# Varying a minibinder against a CENP-V/GFA domain protein

The starting design is an 86-residue minibinder that lays its third and fourth helices across the target, a CENP-V/GFA domain-containing protein from Streptomycetaceae.

Target sequence: MSEIDQQQTRTGGCLCGRIRYSANSRPFYPHVCSCPHCRKLSGGPMMAFVGLPLSGFAWDGPGGEPTWYATSPGAGRGFCGDCGSRVCALDDGSDAVFVTVMSLDDDSVFVPRNQHFRDDAVSWLPQVPEPTAAV

Starting binder: LLEKLLSILDKYASIFDEESIKGIEEILKESEGVVTPDDVWELISKIQKVSDPKIARENIDKYNMFANSVIEALMYRFEAVEAANQ

Predicted starting complex, target first:
Amino acid sequence: MSEIDQQQTRTGGCLCGRIRYSANSRPFYPHVCSCPHCRKLSGGPMMAFVGLPLSGFAWDGPGGEPTWYATSPGAGRGFCGDCGSRVCALDDGSDAVFVTVMSLDDDSVFVPRNQHFRDDAVSWLPQVPEPTAAV
Amino acid sequence: LLEKLLSILDKYASIFDEESIKGIEEILKESEGVVTPDDVWELISKIQKVSDPKIARENIDKYNMFANSVIEALMYRFEAVEAANQ
Repeated sequence: MSEIDQQQTRTGGCLCGRIRYSANSRPFYPHVCSCPHCRKLSGGPMMAFVGLPLSGFAWDGPGGEPTWYATSPGAGRGFCGDCGSRVCALDDGSDAVFVTVMSLDDDSVFVPRNQHFRDDAVSWLPQVPEPTAAV
Repeated sequence: LLEKLLSILDKYASIFDEESIKGIEEILKESEGVVTPDDVWELISKIQKVSDPKIARENIDKYNMFANSVIEALMYRFEAVEAANQ
């Protein structure tokens, strides 16, 4: 994960280009989530996320911020209202946004290191390996 | 750091049963040995094993908020350690 630890400007956004973002702080915690919310919201078996500190993060596309859906009070899911792309999860009071890995222009270094809600994962796909202790 | 992590657990305690709370408390006490980003992965994985199978569907968002708060608190520890080492 040495490349994921590099501080560089990263960019991403939705399929149609109306929602764009930039971030220049170190990303952290690339993972997938297979909970029922992520499965319903994406229409897929999981969603892949990576944390981007809000310091140095900006919504800088022509559409401004994404459309927000609250799965419960304070639990925001950002998407593009024009094309439907799921772009992020953001909780009230958090110092980071978790963008979807696939919304990044360069997603190649964000290999998930963990999977949340493994018991809800579909049986027809291998799961992300559990993180190992330094053994 | 431990006081902050235990405070976070207390804030979200209503979504966990008593056995899970005790298990998470023991795991958080190990956080004093967390010195690298890789240690965060292991700590979170241990919490997941104690709690994920028991989390009710209506509490998924609160659990994610709990986990993210723990992850963020640990990341601040790494920034403070890096600053002190410079």

Helix 3 runs along target loops, pairing binder Asp38 and Lys49 with target Arg113 and Glu130. Helix 4 covers the target's Phe28, Tyr29 and Phe117 and adds several hydrogen bonds. Nothing here is measured: the structures are predicted, and each effect on binding reflects how a model rated the interface. Every mutant is built on and compared with the template, meaning the best design so far.

## 1. E42K

Reversing this helix 3 charge leaves predicted binding unchanged. Glu42 rests against target Ala133, while lysine also reaches target Thr132 and hydrogen-bonds to its backbone. Elsewhere, binder Asp61 gains a salt bridge to target Arg77, and binder Trp41 loses contact with target Asn114. The mutation is not kept.

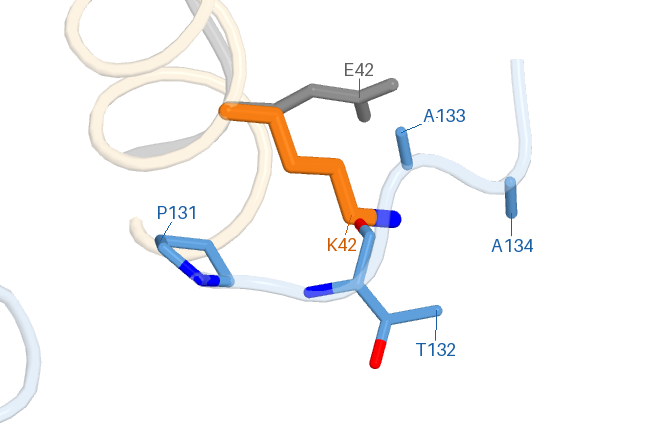
E42K beside target Thr132 and Ala133, with the old side chain gray, the new one orange and target residues blue. Throughout, dashed lines are the polar contacts of just the one model drawn; only those that persist from model to model count as bonds in the text.

## 2. I44F

I44F, also in helix 3, scores level with the template. Isoleucine only grazes target Tyr29, Asn114 and His116, whereas the larger phenylalanine settles against His116. Binder Asp61 again pairs with target Arg77, but the added contacts bring no evident benefit.

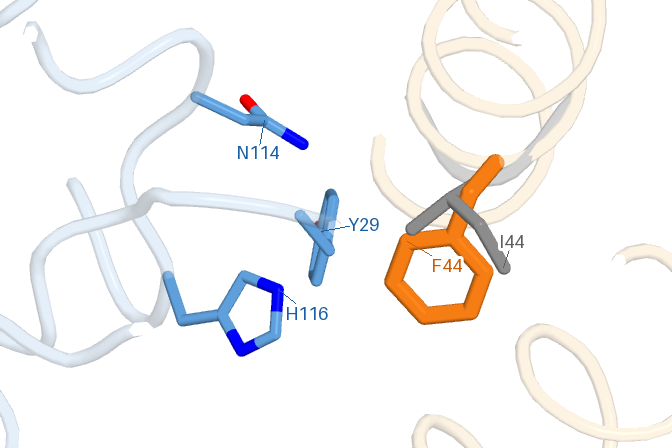
I44F with target Tyr29, Asn114 and His116.

## 3. K49R and P53L

Together, these helix 3 mutations make no appreciable difference to the prediction. Arginine preserves lysine's positive charge and its salt bridge to target Glu130. Pro53 merely brushes target Asp119, and leucine finds no lasting partner. Binder Ser45 gains a hydrogen bond to target Glu130, while binder Trp41 leaves target Asn114.

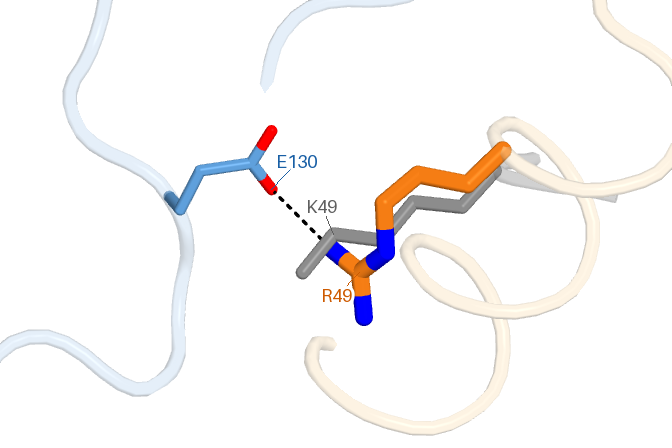
K49R with target Glu130.

## 4. N64F

N64F in helix 4 is predicted to diminish binding. Asn64 lies near target Asp91, His116 and Phe117 while hardly engaging them. The phenylalanine cannot be placed reliably, so its contacts offer no explanation, though there may be too little room for a ring. The starting design remains the template.

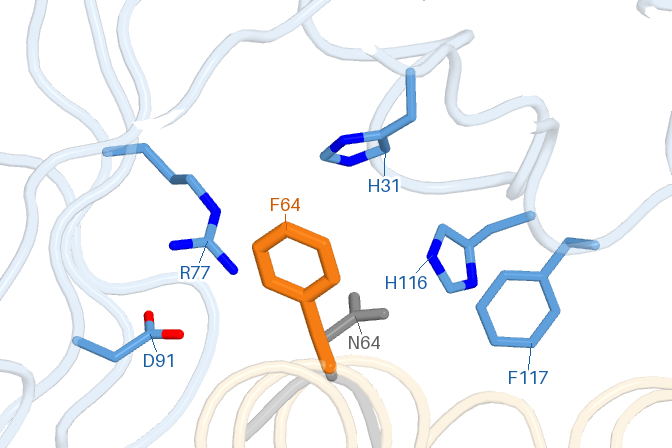
N64F among target residues including Asp91, His116 and Phe117.

## 5. D52E

D52E in helix 3 comes out far ahead in the prediction and becomes the template. Aspartate hydrogen-bonds to the backbone of target Phe117. Glutamate keeps that bond and also lies against target His116 and Phe117. The charge is the same, so the extra methylene probably supplies the reach for a closer fit.

The bridge from binder Asp61 to target Arg77 appears too, but it brought no gain in mutants 1 and 2, making it a less likely cause.

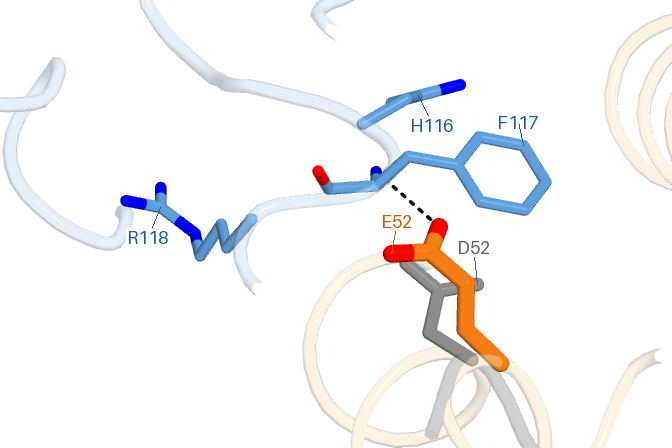
D52E with target His116, Phe117 and Arg118.

## 6. E72I

The helix 4 mutant E72I is superior by the score. Glu72 touches target Phe28 and hydrogen-bonds to target Ser94 and the Asp95 backbone, but this puts its negative charge near that of Asp95. Isoleucine gives up those bonds and sits against target Phe28 and Ala96.

Relief of repulsion and a better hydrophobic match plausibly outweigh the losses, which include binder Asp61's bridge to target Arg77 and binder Met65's contact with target Ala75. The template now carries D52E and E72I.

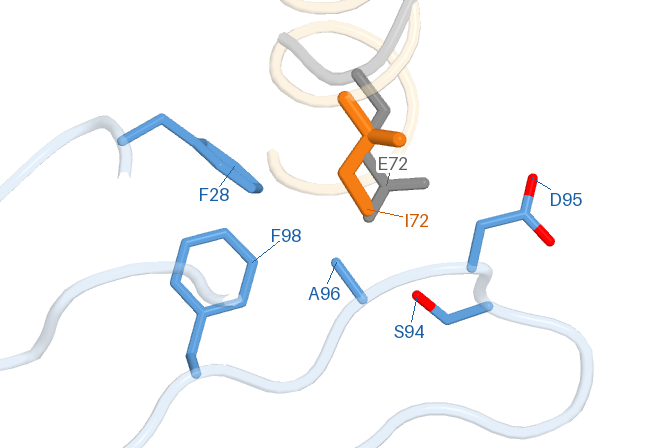
E72I with target Phe28, Ser94, Asp95, Ala96 and Phe98.

## 7. D38W and D61F

With D38W in helix 3 and D61F in helix 4, predicted binding is sharply reduced. Trp38 still touches target Arg113 but cannot form aspartate's salt bridge. Phe61 lies against target His37, Thr71 and Ser72 without the hydrogen bonds Asp61 made to them.

New packing of binder Met65 on target Ala75 and binder Ile72 on target Phe98 does not compensate. Lost polar pairing is the likely cost, though neither mutation can be blamed individually. Both are dropped.

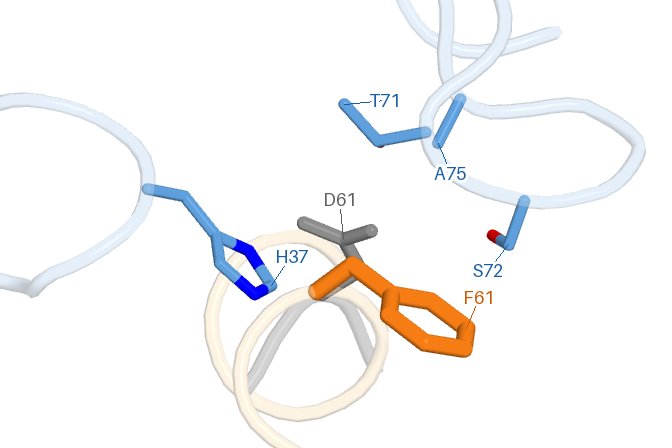
D61F with target His37, Thr71, Ser72 and Ala75.

## 8. E82D

Shortening this acid near the end of helix 4 has essentially no effect on the score. Aspartate still reaches target Arg26 and preserves glutamate's salt bridge.

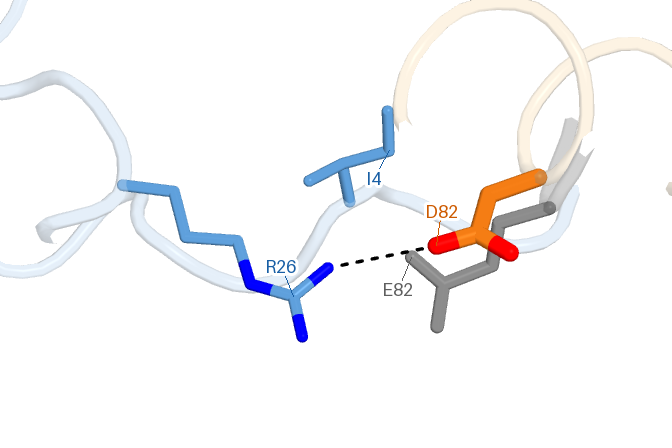
E82D with target Ile4 and Arg26.

## 9. E82Q

E82Q ties with the template in the prediction. Neutral glutamine loses the bridge to target Arg26 and makes no persistent contact in its place, which suggests that the bridge contributes little.

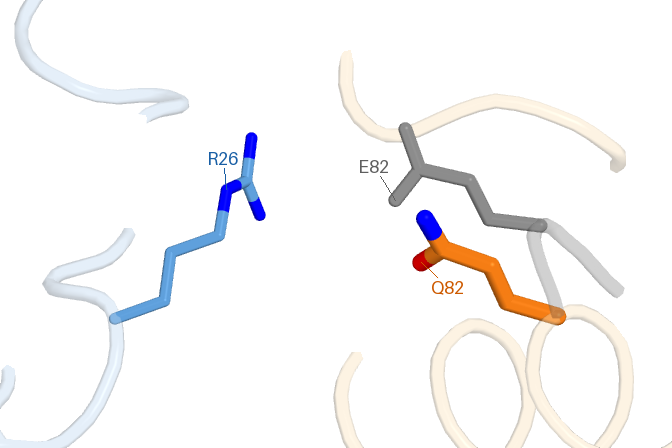
E82Q with target Arg26.

## 10. F78V

Predicted binding holds steady with F78V in helix 4. Phe78 only skims target Arg26, and the smaller valine has no regular contact, so there seems to be little to lose. The template keeps phenylalanine.

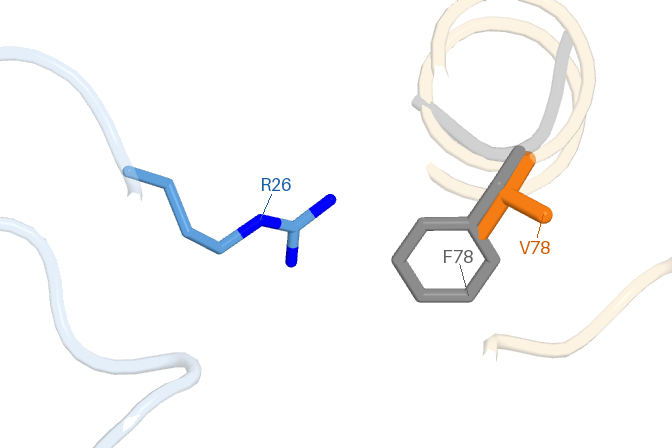
F78V with target Arg26.

## 11. E82Y

E82Y comes out neither ahead nor behind in the prediction. Tyrosine forfeits the bridge to target Arg26, and its ring finds no stable place on the target. An acid, an amide and an aromatic thus all score alike here.

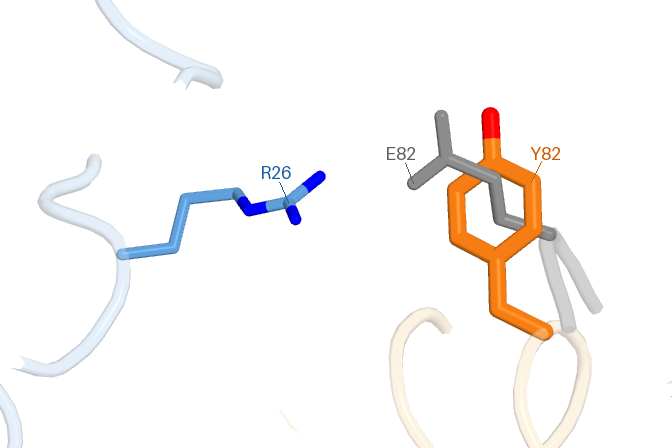
E82Y with target Arg26.

## 12. W41D

W41D, a drastic swap in helix 3, leaves the score about where it was. Tryptophan spreads over target Tyr29, Pro30, Arg113, Asn114 and Pro131. Aspartate lets go of Pro30 and Asn114 but adds a salt bridge to Arg113. The charge pair may offset the lost packing, or the large ring may never have contributed much. The template stays as it is.

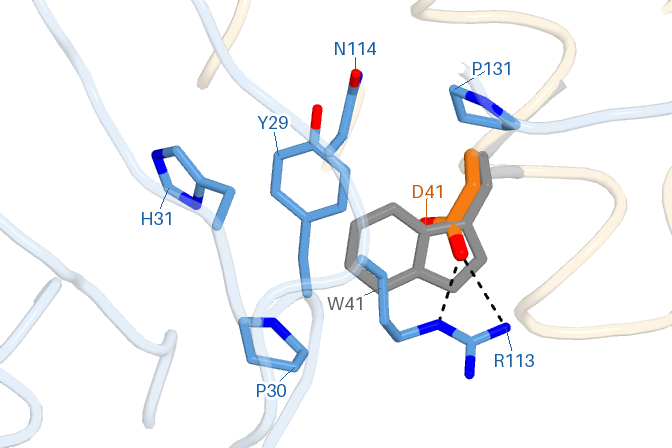
W41D among target residues including Tyr29, Arg113 and Pro131.

## 13. Y76S

Y76S in helix 4 is predicted to neither boost nor diminish binding. Tyrosine leans on target Asp95, and the short serine loses that contact. A ring against this acidic loop residue appears dispensable.

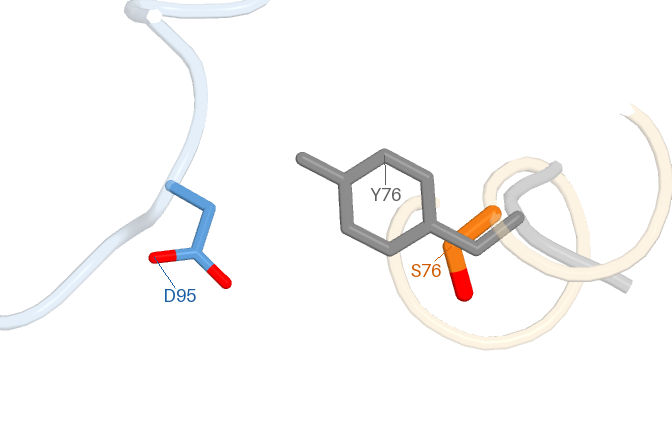
Y76S with target Asp95.

## 14. W41N and F78V

Combining W41N with F78V improves predicted binding, and both join the template. Asn41 retains tryptophan's contacts with target Tyr29 and Pro131 while shedding those with Pro30, Arg113 and Asn114. Its binder neighbour Glu42 now meets target Pro131. Val78 again loses the faint contact with target Arg26.

F78V alone was neutral on the same template, which points to W41N, although a joint effect remains possible. A smaller residue may let helix 3 seat better. Size cannot be the whole reason, since the similarly small but charged aspartate gave no gain, and the contacts do not settle the difference.

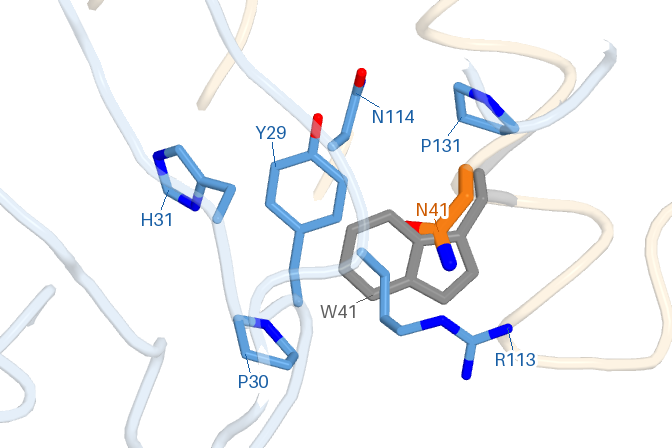
W41N among target residues including Tyr29, Pro30, Arg113 and Pro131.

## 15. R57P

R57P, in the loop between helices 3 and 4, matches the template by the score and is not kept. Arginine rests on target Pro36, while proline has no consistent partner. The loop seems to tolerate losing both that contact and the charge.

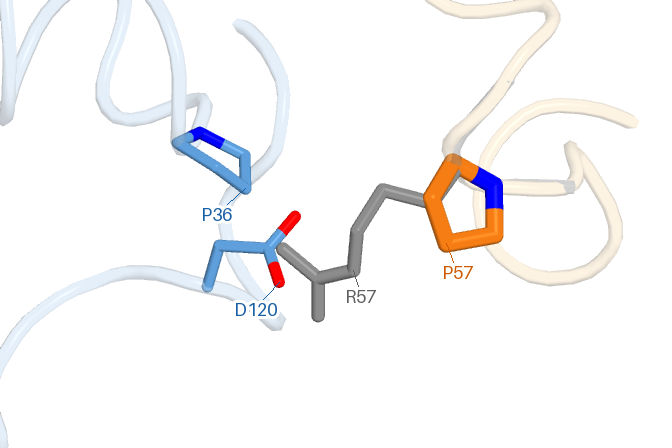
R57P with target Pro36 and Asp120.

## 16. Y76F

Predicted binding is unchanged by Y76F, so tyrosine stays. Phenylalanine meets target Asp95 as tyrosine does. The hydroxyl appears unnecessary, consistent with the position also accepting serine.

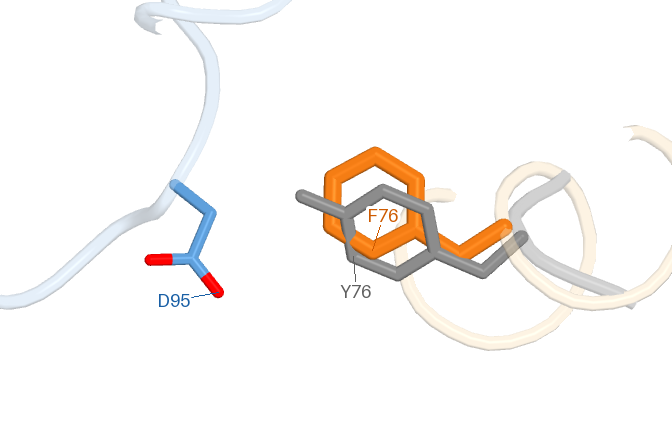
Y76F with target Asp95.

## The resulting design

The best design overall is mutant 14, carrying W41N, D52E, E72I and F78V. It is far superior to the start by the score, and its interface is predicted with confidence.

Final binder: LLEKLLSILDKYASIFDEESIKGIEEILKESEGVVTPDDVNELISKIQKVSEPKIARENIDKYNMFANSVIIALMYRVEAVEAANQ

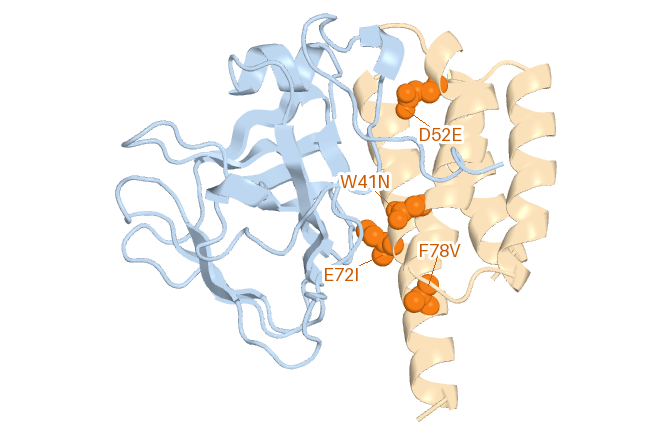
The final complex, with the target pale blue, the binder pale orange and the side chains that differ from the start as orange spheres.

## What this target wants from a binder

The predictions most clearly favor glutamate at binder position 52, long enough to pack against target His116 and Phe117 while bonding to the latter's backbone. At position 72 they favor hydrophobic isoleucine beside target Phe28 and Ala96. At 41 they favor small, neutral asparagine, at least alongside Val78.

The modelled interface also rests on hydrophobic packing by binder Ile60 and Tyr63 around target Phe117, and by binder Ile71 and Met75 around target Phe28. The amides of binder Gln48 and Asn68 hydrogen-bond to target Asn114 and Asp91, respectively. These positions were never varied, so their importance is inferred from contacts alone. Binder positions 42, 44, 57, 76, 78 and 82 tolerate the substitutions tried.

The predictions favor keeping binder Asp38 and Asp61 with their polar partners, and disfavor replacing both with aromatics. They also disfavor a bulky ring at position 64 and an acid at position 72, close to target Asp95.